Nanobody design against a CVNH domain-containing protein from Hypocreales

Target sequence: MKYSAIILSAGLVATAAAKDVSVCKGTGFTECIPITSAWTCDNLESKDGRPFVSGKVTSWGSCDIFSKSGCTGISNTVDTDGWSKFPFDVLSIRC

Starting nanobody, numbered sequentially along the chain: EVQLVESGGGLVQTGDSLRLSCAASGSTFSIKTMAWFRQAPGKQRELVARVSSRGTTAYADFAKVRFTISRDTAKQTVYLQMSSLRPEDTAVYYCAVSFGRLDYWGQGTQVTVSS

A model of the two together, with the target as the first chain:
């Protein structure tokens, strides 16, 4: 994860890495499951059919959240402060 | 684009304190999280501490008591105050920032703690 670097200018290194995220079926970070997502799109599985309505990054950094599977539809970001209520039901994520 | 400049590393003795600094420049208004990581030889890079744009902090278990992260938003500078240093804290310490999904990293500053 942390061994790859792109030197874009003197002293600058940028990487992409897998991140841990908590996604929750209740607002205010209630009824949560942990997921790990990386640079490819991950569809979020809800075993009981209820949508994910809150969430936050639990490791560090930020991810993109999407209203439809396959990282399509409306998008926004989620970071370590998170959303106590997502701006839309989240069906996919890409970190 | 974000550029990071770390400073404050060095050789110290067990029990000493050390303060690391990292200044971010460039397109810094989108920076959400600033963090310190460390990597000892032959080990994976590990999170030490992070601080969000709202000031919310989190620490690795080994750092919770002895280390303090803080952030000066006006200067876009993140600090790591390290106290009661031990030989196992010897590592290259990297400052990192999140900008969207991308993580930007500094070159690292060596901290060496002798017994």
């Amino acid at each position: 994860m942390k061994y790859s670097a792109i030197i874009l200018s003197a002293g600058l290194v940028a990487t992409a890495a897998a991140k841990d995220v908590s996604v929750c079926k209740g607002t205010g970070f209630t009824e949560c499951i942990p997921i790990t997502s990386a640079w490819t799109c991950d569809n979020l599985e809800s075993k009981d059919g209820r949508p994910f309505v809150s969430g936050k990054v639990t490791s560090w950094g930020s991810c993109d959240i999407f209203s439809k599977s396959g990282c399509t539809g409306i998008s926004n970001t989620v970071d370590t402060d998170g959303w106590s209520k997502f701006p839309f039901d989240v069906l996919s994520i890409r970190c | 684009e974000v550029q990071l400049v770390e400073s404050g590393g060095g050789l110290v003795q067990t029990g000493d304190s050390l303060r690391l600094s990292c200044a971010a420049s460039g397109s810094t208004f989108s920076i959400k999280t600033m963090a310190w990581f460390r990597q000892a030889p032959g080990k994976q890079r590990e999170l030490v501490a992070r601080v969000s744009s709202r000031g919310t902090t989190a620490y690795a278990d080994f750092a919770k008591v002895r280390f303090t992260i803080s952030r000066d938003t006006a200067k876009q500078t993140v600090y790591l105050q390290m106290s009661s240093l031990r030989p196992e804290d010897t590592a290259v310490y990297y400052c990192a920032v999140s900008f969207g999904r991308l993580d930007y990293w500094g070159q690292g500053t060596q901290v060496t703690v002798s017994s």

All structures and changes in binding described here were predicted by computer, not measured.

1. The first step was Ala35→Ile + Arg101→Tyr. Ala35 in CDR1 lay against the target's Trp60, while Arg101 in CDR3 formed a salt bridge with the target's Asp64. The variant was predicted to bind worse. It could not be placed reliably, so crowding at Trp60 and loss of the charge pair were only possible explanations.

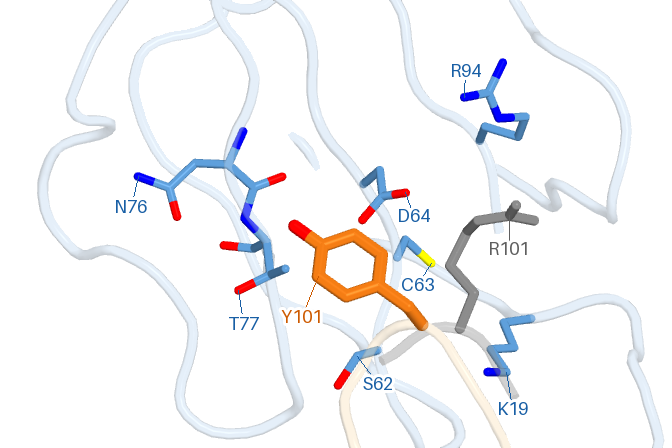
Arg101→Tyr overlaid near target Asp64 and Arg94, with the old side chain gray, the new one orange and target residues blue. Each close-up shows one of several predicted models, with close polar atoms joined by dashes; a bond that most other predictions lack is treated as absent in the text.

2. Ala96→Lys + Arg101→Ser changed another neighbor of target Trp60, along with the arginine that reached target Asp64. The calculation disfavored the pair. No dependable pose emerged, though lysine may have been hard to bury and serine too short to cover arginine's patch.

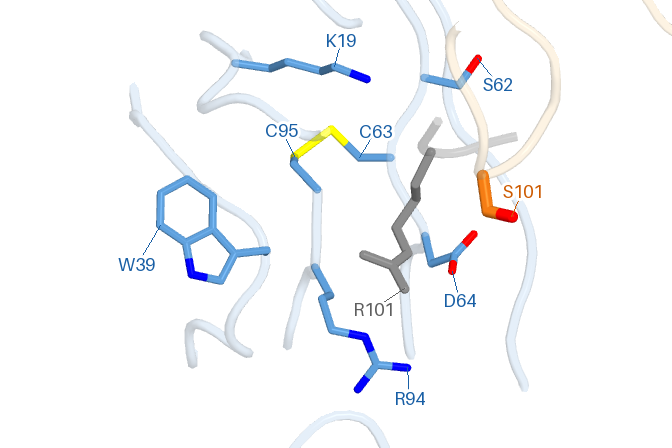
Arg101→Ser overlaid near target Asp64, Arg94 and Cys95.

3. Next came Arg50→Leu + Asp103→Tyr. Arg50 in CDR2 hydrogen-bonded to the target backbone at Thr58 and Ser59, and Asp103 in CDR3 paired with target Lys19. Predicted affinity decreased. The binding mode was uncertain, but leucine cannot make arginine's hydrogen bonds, and tyrosine lacks aspartate's charge.

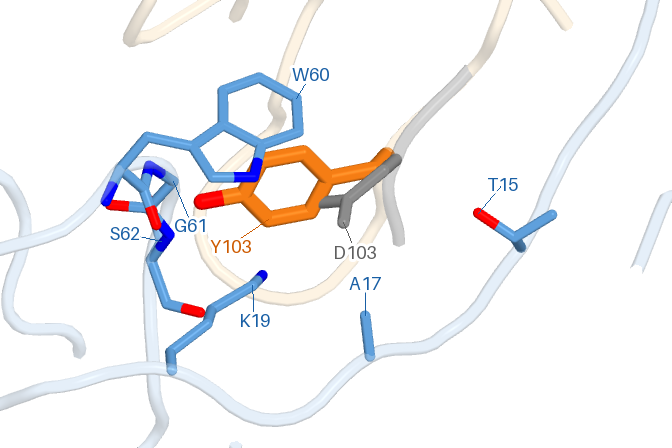
Asp103→Tyr overlaid near target Thr15, Lys19 and Trp60.

4. Ala35→Ile + Arg54→His + Gly100→Tyr altered a contact with target Trp60, a salt bridge to target Asp81 and a glycine grazing target Ser62. This was expected to be a weaker binder. Without a trustworthy pose, the cause remained open.

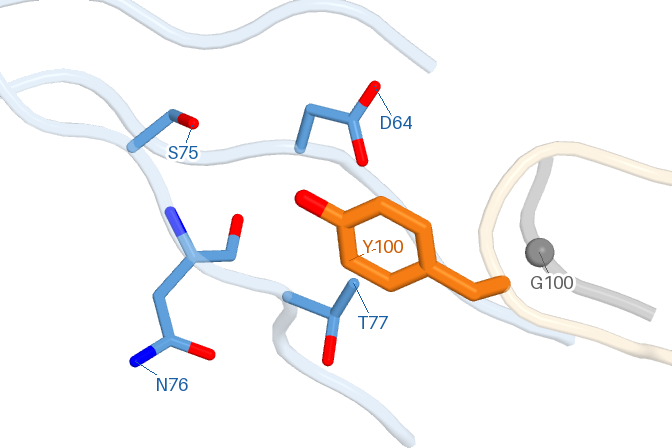
Gly100→Tyr overlaid near target Asp64, Asn76 and Thr77.

5. Arg101→Lys + Asp103→Glu conserved the charges facing target Asp64 and Lys19. Predicted affinity was about unchanged, and the starting design remained the parent sequence. Both salt bridges survived in a shifted pose. The binder's Lys32 gained bridges to target Asp79 and Asp81 as its Ser52 and Arg54 let go of Asp81, so gains and losses may have cancelled.

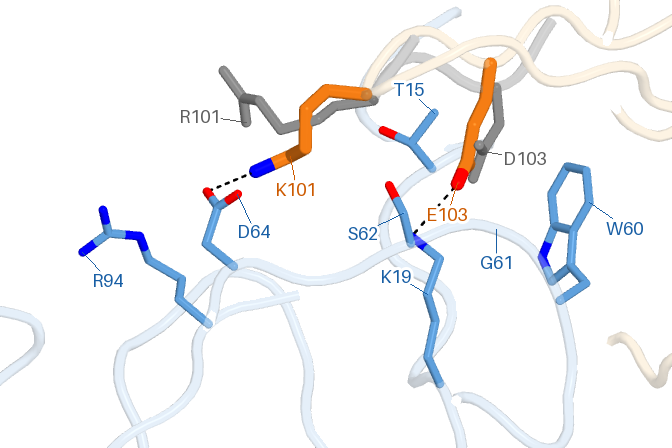
Arg101→Lys + Asp103→Glu near target Lys19 and Asp64, with the old binder overlaid on the new pose.

6. In Arg50→Lys + Ala96→Ser, both original residues touched target Trp60, and Arg50 also bonded to the backbone just before it. The variant was predicted to bind worse. Its placement was unreliable, but keeping a positive charge at 50 was evidently not enough for this pair.

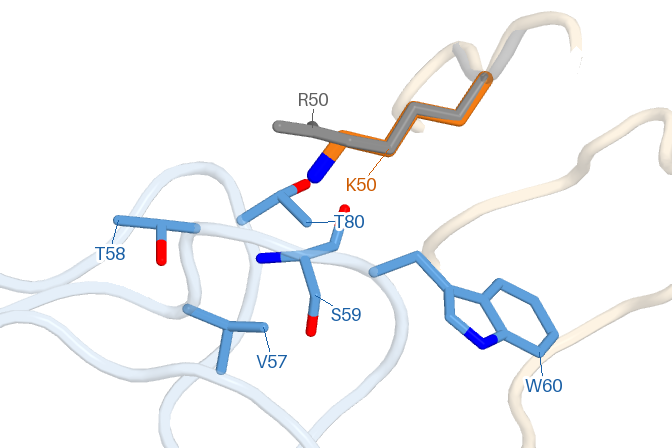
Arg50→Lys overlaid near target Thr58, Ser59 and Trp60.

7. The next step was Thr33→Asp + Arg101→Trp. Thr33 in CDR1 rested on target Trp60, while Arg101 paired with target Asp64 but also sat near the like-charged Arg94. The modelled interface improved greatly, and this became the parent sequence. The pose shifted, with Asp33 hydrogen-bonding to target Thr80 and the Gly61 backbone, and Trp101 lying against target Trp39, Asp64, Arg94 and Cys95. A broad, neutral ring plausibly covered that patch without repelling Arg94, although neither replacement was tested alone.

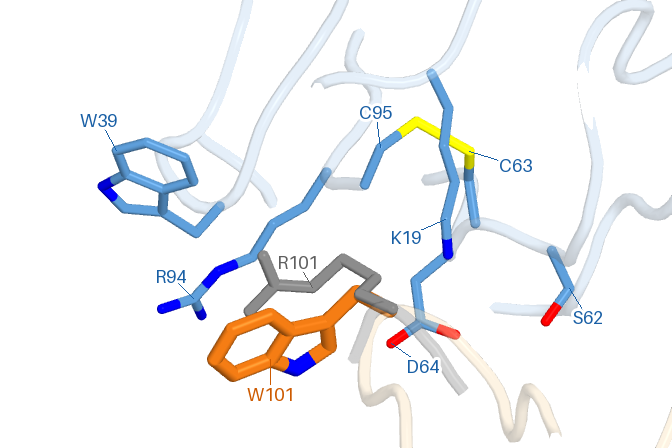
Arg101→Trp near target Trp39, Asp64, Arg94 and Cys95.

8. Asp33→Ser + Ala96→Ile + Trp101→Phe revisited the hydrogen bonds to target Gly61 and Thr80, a Trp60 contact and the ring beside target Trp39. Predicted affinity fell. Ser33 made neither hydrogen bond, Phe101 no longer reached target Asp64, and Ile96 still touched Trp60 in a shifted pose. The smaller side chains at 33 and 101 may have fallen short of their partners.

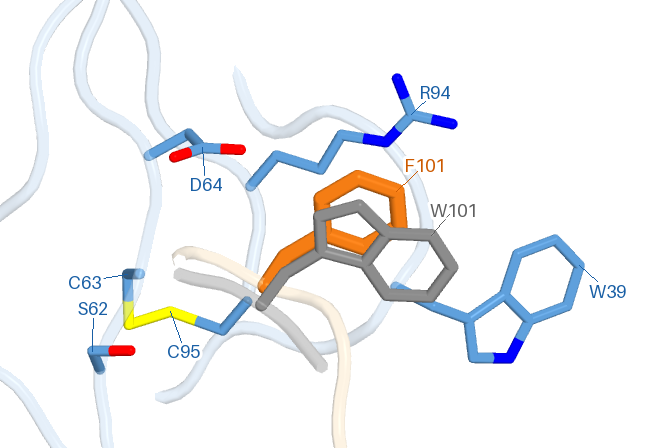
Trp101→Phe near target Trp39, Asp64 and Arg94.

9. Ser52→Lys + Arg54→Gly + Gly100→Thr replaced the CDR2 partners of target Asp81 and a glycine whose backbone bonded to target Ser62. The calculation strongly disfavored it. No reliable complex was obtained, though disrupting the hold on Asp81 could have contributed.

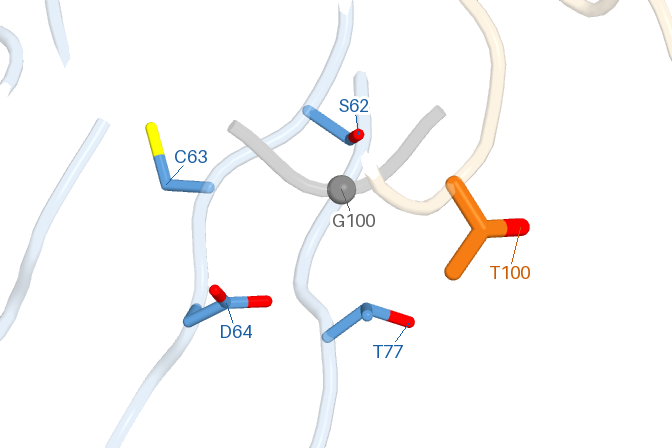
Gly100→Thr near target Ser62, Cys63 and Asp64.

10. Val97→Ala + Gly100→Lys + Tyr104→Ile lay entirely in CDR3. Val97 grazed target Trp60, Gly100 bonded to target Ser62, and Tyr104 had no persistent partner. Predicted binding stayed about level, and the parent sequence was kept. Lys100 retained the Ser62 bond, added a backbone bond to target Cys63 and touched Asp64. Loss of the binder's Arg54 salt bridge and of Ser98's bond to target Lys19 perhaps offset this.

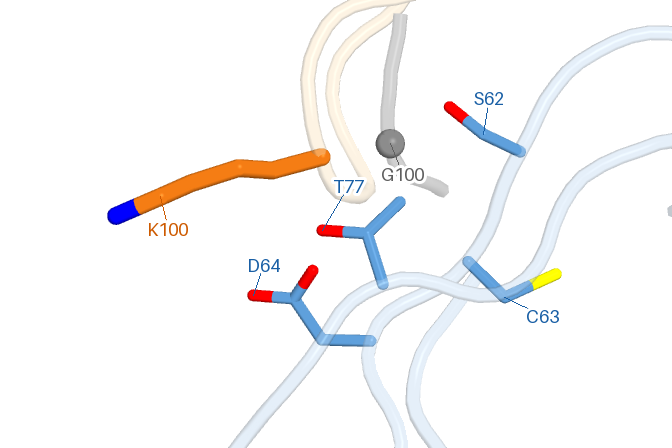
Gly100→Lys near target Ser62, Cys63 and Asp64.

11. Then came Lys32→Arg + Ser53→Arg + Thr56→Asn. Lys32 lay against target Ser62, Thr77 and Asp79, while Ser53 and Thr56 only skimmed the area around target Asp81. The variant was predicted to bind better and became the parent sequence. As the pose adjusted, Arg32 formed a salt bridge with Asp79, and both Asn56 and the binder's Arg54 backbone hydrogen-bonded to Asp81. Arg53 made little contact. Positive charge and hydrogen-bond donors probably suited this acidic loop.

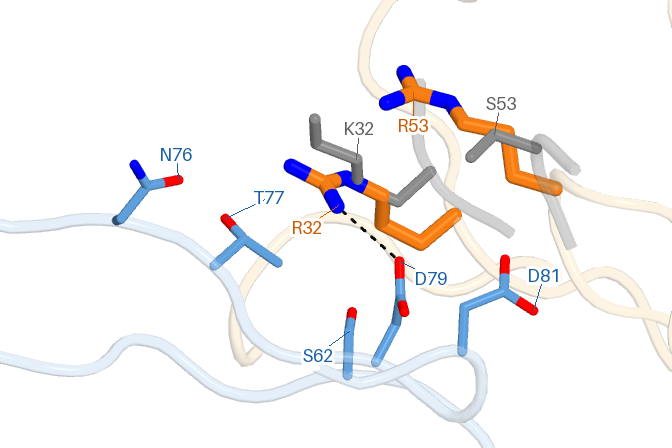
Lys32→Arg + Ser53→Arg near target Thr77, Asp79 and Asp81.

12. In Ser98→Arg + Tyr104→Lys, the serine had fitted against target Trp60 and Gly61 and bonded to Ser62, while the tyrosine touched target Ala14. The modelled interface deteriorated sharply. Arg98 made hydrogen bonds but sat close to target Lys19, Lys104 found no stable partner, and the binder's Gly100 lost its Ser62 bond as the pose moved. Charge repulsion and added bulk at 98 were plausible causes.

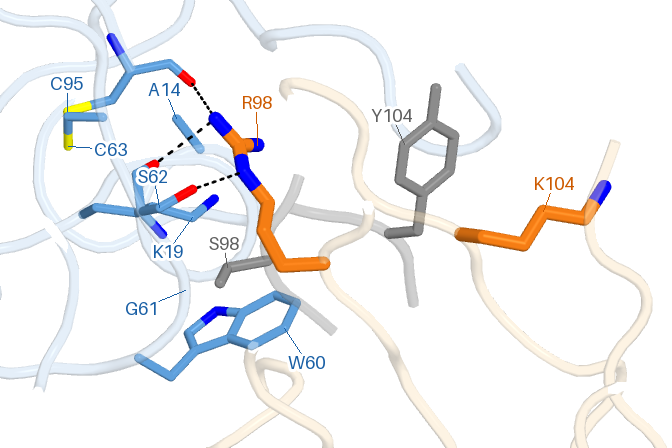
Ser98→Arg + Tyr104→Lys near target Ala14, Lys19 and Ser62.

13. Asn56→Thr + Trp101→Arg restored two starting residues. Asn56 had bonded to target Asp81, and Trp101 had covered target Ala16, Trp39, Asp64, Arg94 and Cys95. This was expected to be a much weaker binder. Thr56 lost the bond, and Arg101 regained the Asp64 salt bridge along with its closeness to Arg94. That bridge apparently could not make up for the combined losses.

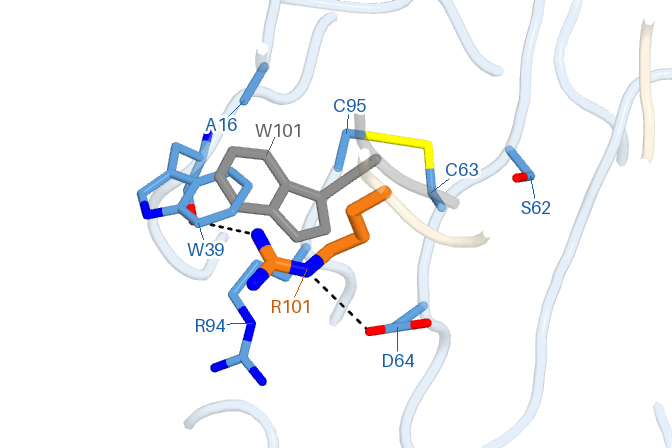
Trp101→Arg near target Trp39, Asp64 and Arg94.

14. Ala35→Gly + Leu102→Asp changed a small contact with target Trp60 and a leucine brushing target Thr15 and Ala16. Predicted affinity hardly moved, so the parent sequence stood. In a shifted pose, Gly35 only grazed Trp60 and Asp102 only grazed target Lys2, while the binder's Asp103 gained a hydrogen bond to Trp60. Neither replaced side chain seemed essential.

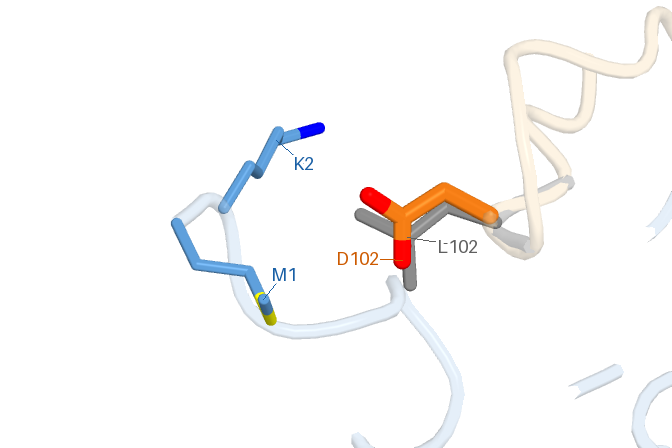
Leu102→Asp near target Met1 and Lys2, with the old binder overlaid on the new pose.

15. Ser98→Val + Gly100→Tyr replaced two small CDR3 residues that hydrogen-bonded to target Ser62. The variant was predicted to bind far worse. Its pose was unresolved, but valine lacks serine's hydroxyl, and a ring at 100 may have been hard to accommodate.

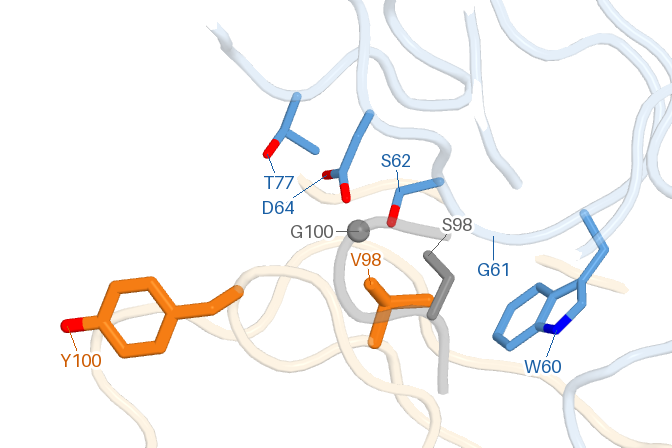
Ser98→Val + Gly100→Tyr near target Trp60, Ser62 and Asp64.

16. Asp33→Tyr + Ser52→Arg changed the residues bonding to target Gly61 and Thr80, and to target Asp81, respectively. Predicted affinity dropped steeply. No convincing pose was found. Both side chains may have been too large for sites where short polar groups had fitted.

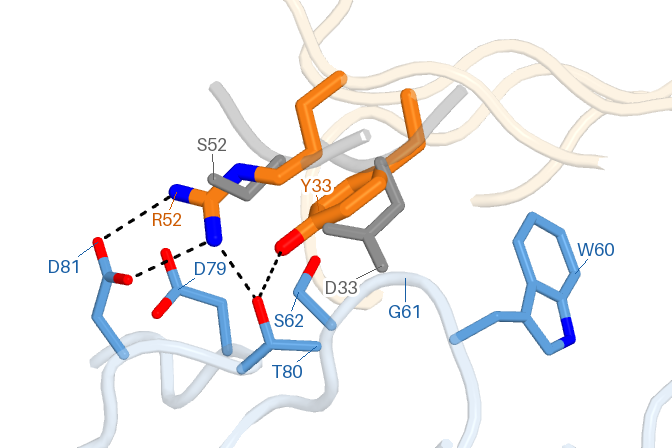
Asp33→Tyr + Ser52→Arg near target Gly61, Thr80 and Asp81.

17. The next step was Arg50→Tyr + Phe99→Ile. Arg50 touched target Trp60 and bonded to Thr80 and the Ser59 backbone, whereas Phe99 only skimmed target Ser62. The calculation favored the pair, which became the parent sequence. Tyr50 kept the Ser59 bond and lay against Ser59, Trp60 and Thr80, and the binder's Gly100 gained a backbone bond to target Cys63. Tyrosine's combination of ring and hydroxyl likely suited the site, though Ile99, still peripheral, may have helped by reshaping CDR3.

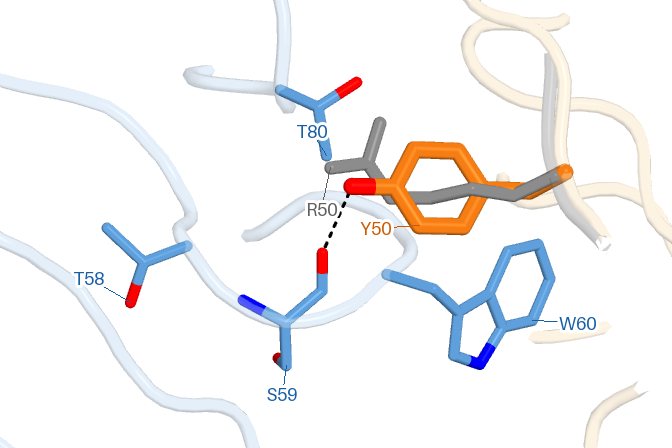
Arg50→Tyr near target Ser59, Trp60 and Thr80.

18. Asp33→Trp + Asp103→Asn replaced two acids. Asp33 bonded to target Gly61 and Thr80, while Asp103 paired with target Lys19 and made a backbone bond to Thr15. The modelled interface deteriorated greatly. The pose shifted, Trp33 traded those bonds for one to target Ser62, and Asn103 had no lasting contact. Bulk at 33 and lost charge at 103 probably both mattered.

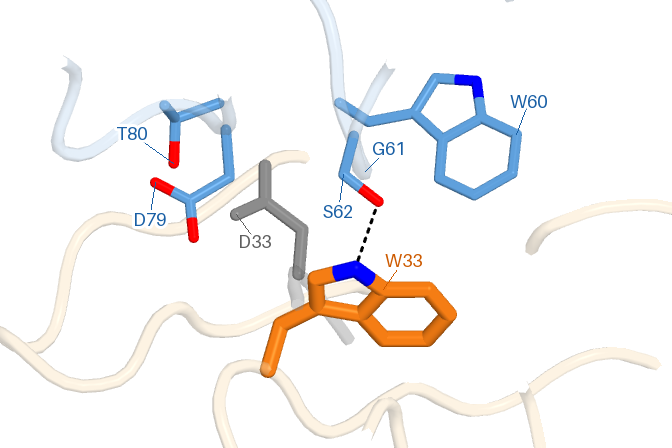
Asp33→Trp near target Gly61, Ser62 and Thr80.

19. Ala96→Val + Ser98→His + Gly100→Tyr enlarged three CDR3 residues lying along the target from Trp60 to Cys63. This was expected to be a far weaker binder. It could not be positioned with confidence, leaving crowding as a reasonable guess.

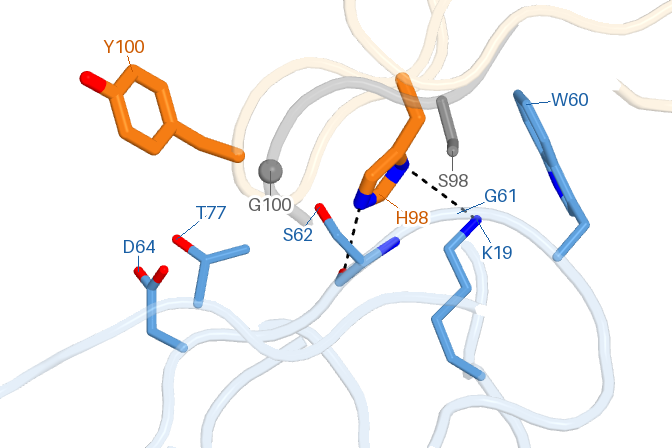
Ser98→His + Gly100→Tyr near target Trp60, Ser62 and Asp64.

The best design came from step 17 and carried the replacements from steps 7, 11 and 17. It had a confidently modelled interface and was predicted to bind far better than the start.

Final sequence: EVQLVESGGGLVQTGDSLRLSCAASGSTFSIRDMAWFRQAPGKQRELVAYVSRRGNTAYADFAKVRFTISRDTAKQTVYLQMSSLRPEDTAVYYCAVSIGWLDYWGQGTQVTVSS

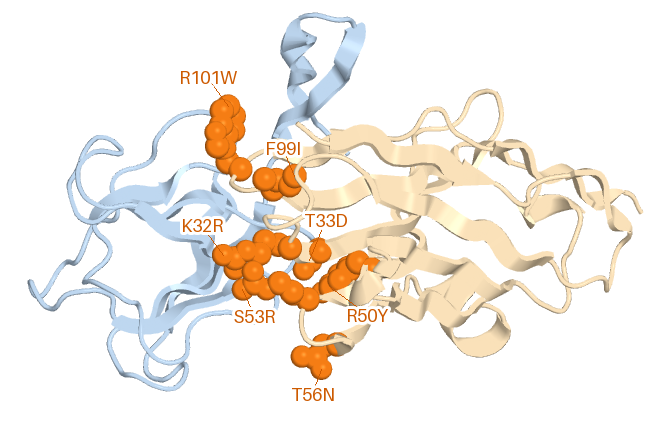
The final complex, with the target pale blue, the binder pale orange and side chains that differ from the start shown as orange spheres.

For this target, the predictions favored surrounding Trp60 with small binder residues at 35, 96 and 98, alongside Phe37 and a tyrosine at 50 that also bonded to the target's Ser59 backbone. They favored a short acid at 33 for target Gly61 and Thr80, arginine at 32 for target Asp79, and hydrogen-bond donors at 52, 54 and 56 for target Asp81. In CDR3, the preferred features were serine at 98 and a backbone at 100 able to bond to target Ser62, tryptophan at 101 against target Trp39 and Arg94, and an acid at 103 for target Lys19.

The calculation disfavored variants with aromatic bulk at 33 or 100, larger residues at 52, 96 or 98, or no negative charge at 103. Positive charge close to target Lys19 or Arg94 also looked best avoided. Because every step combined replacements, these single-position preferences remain inferences.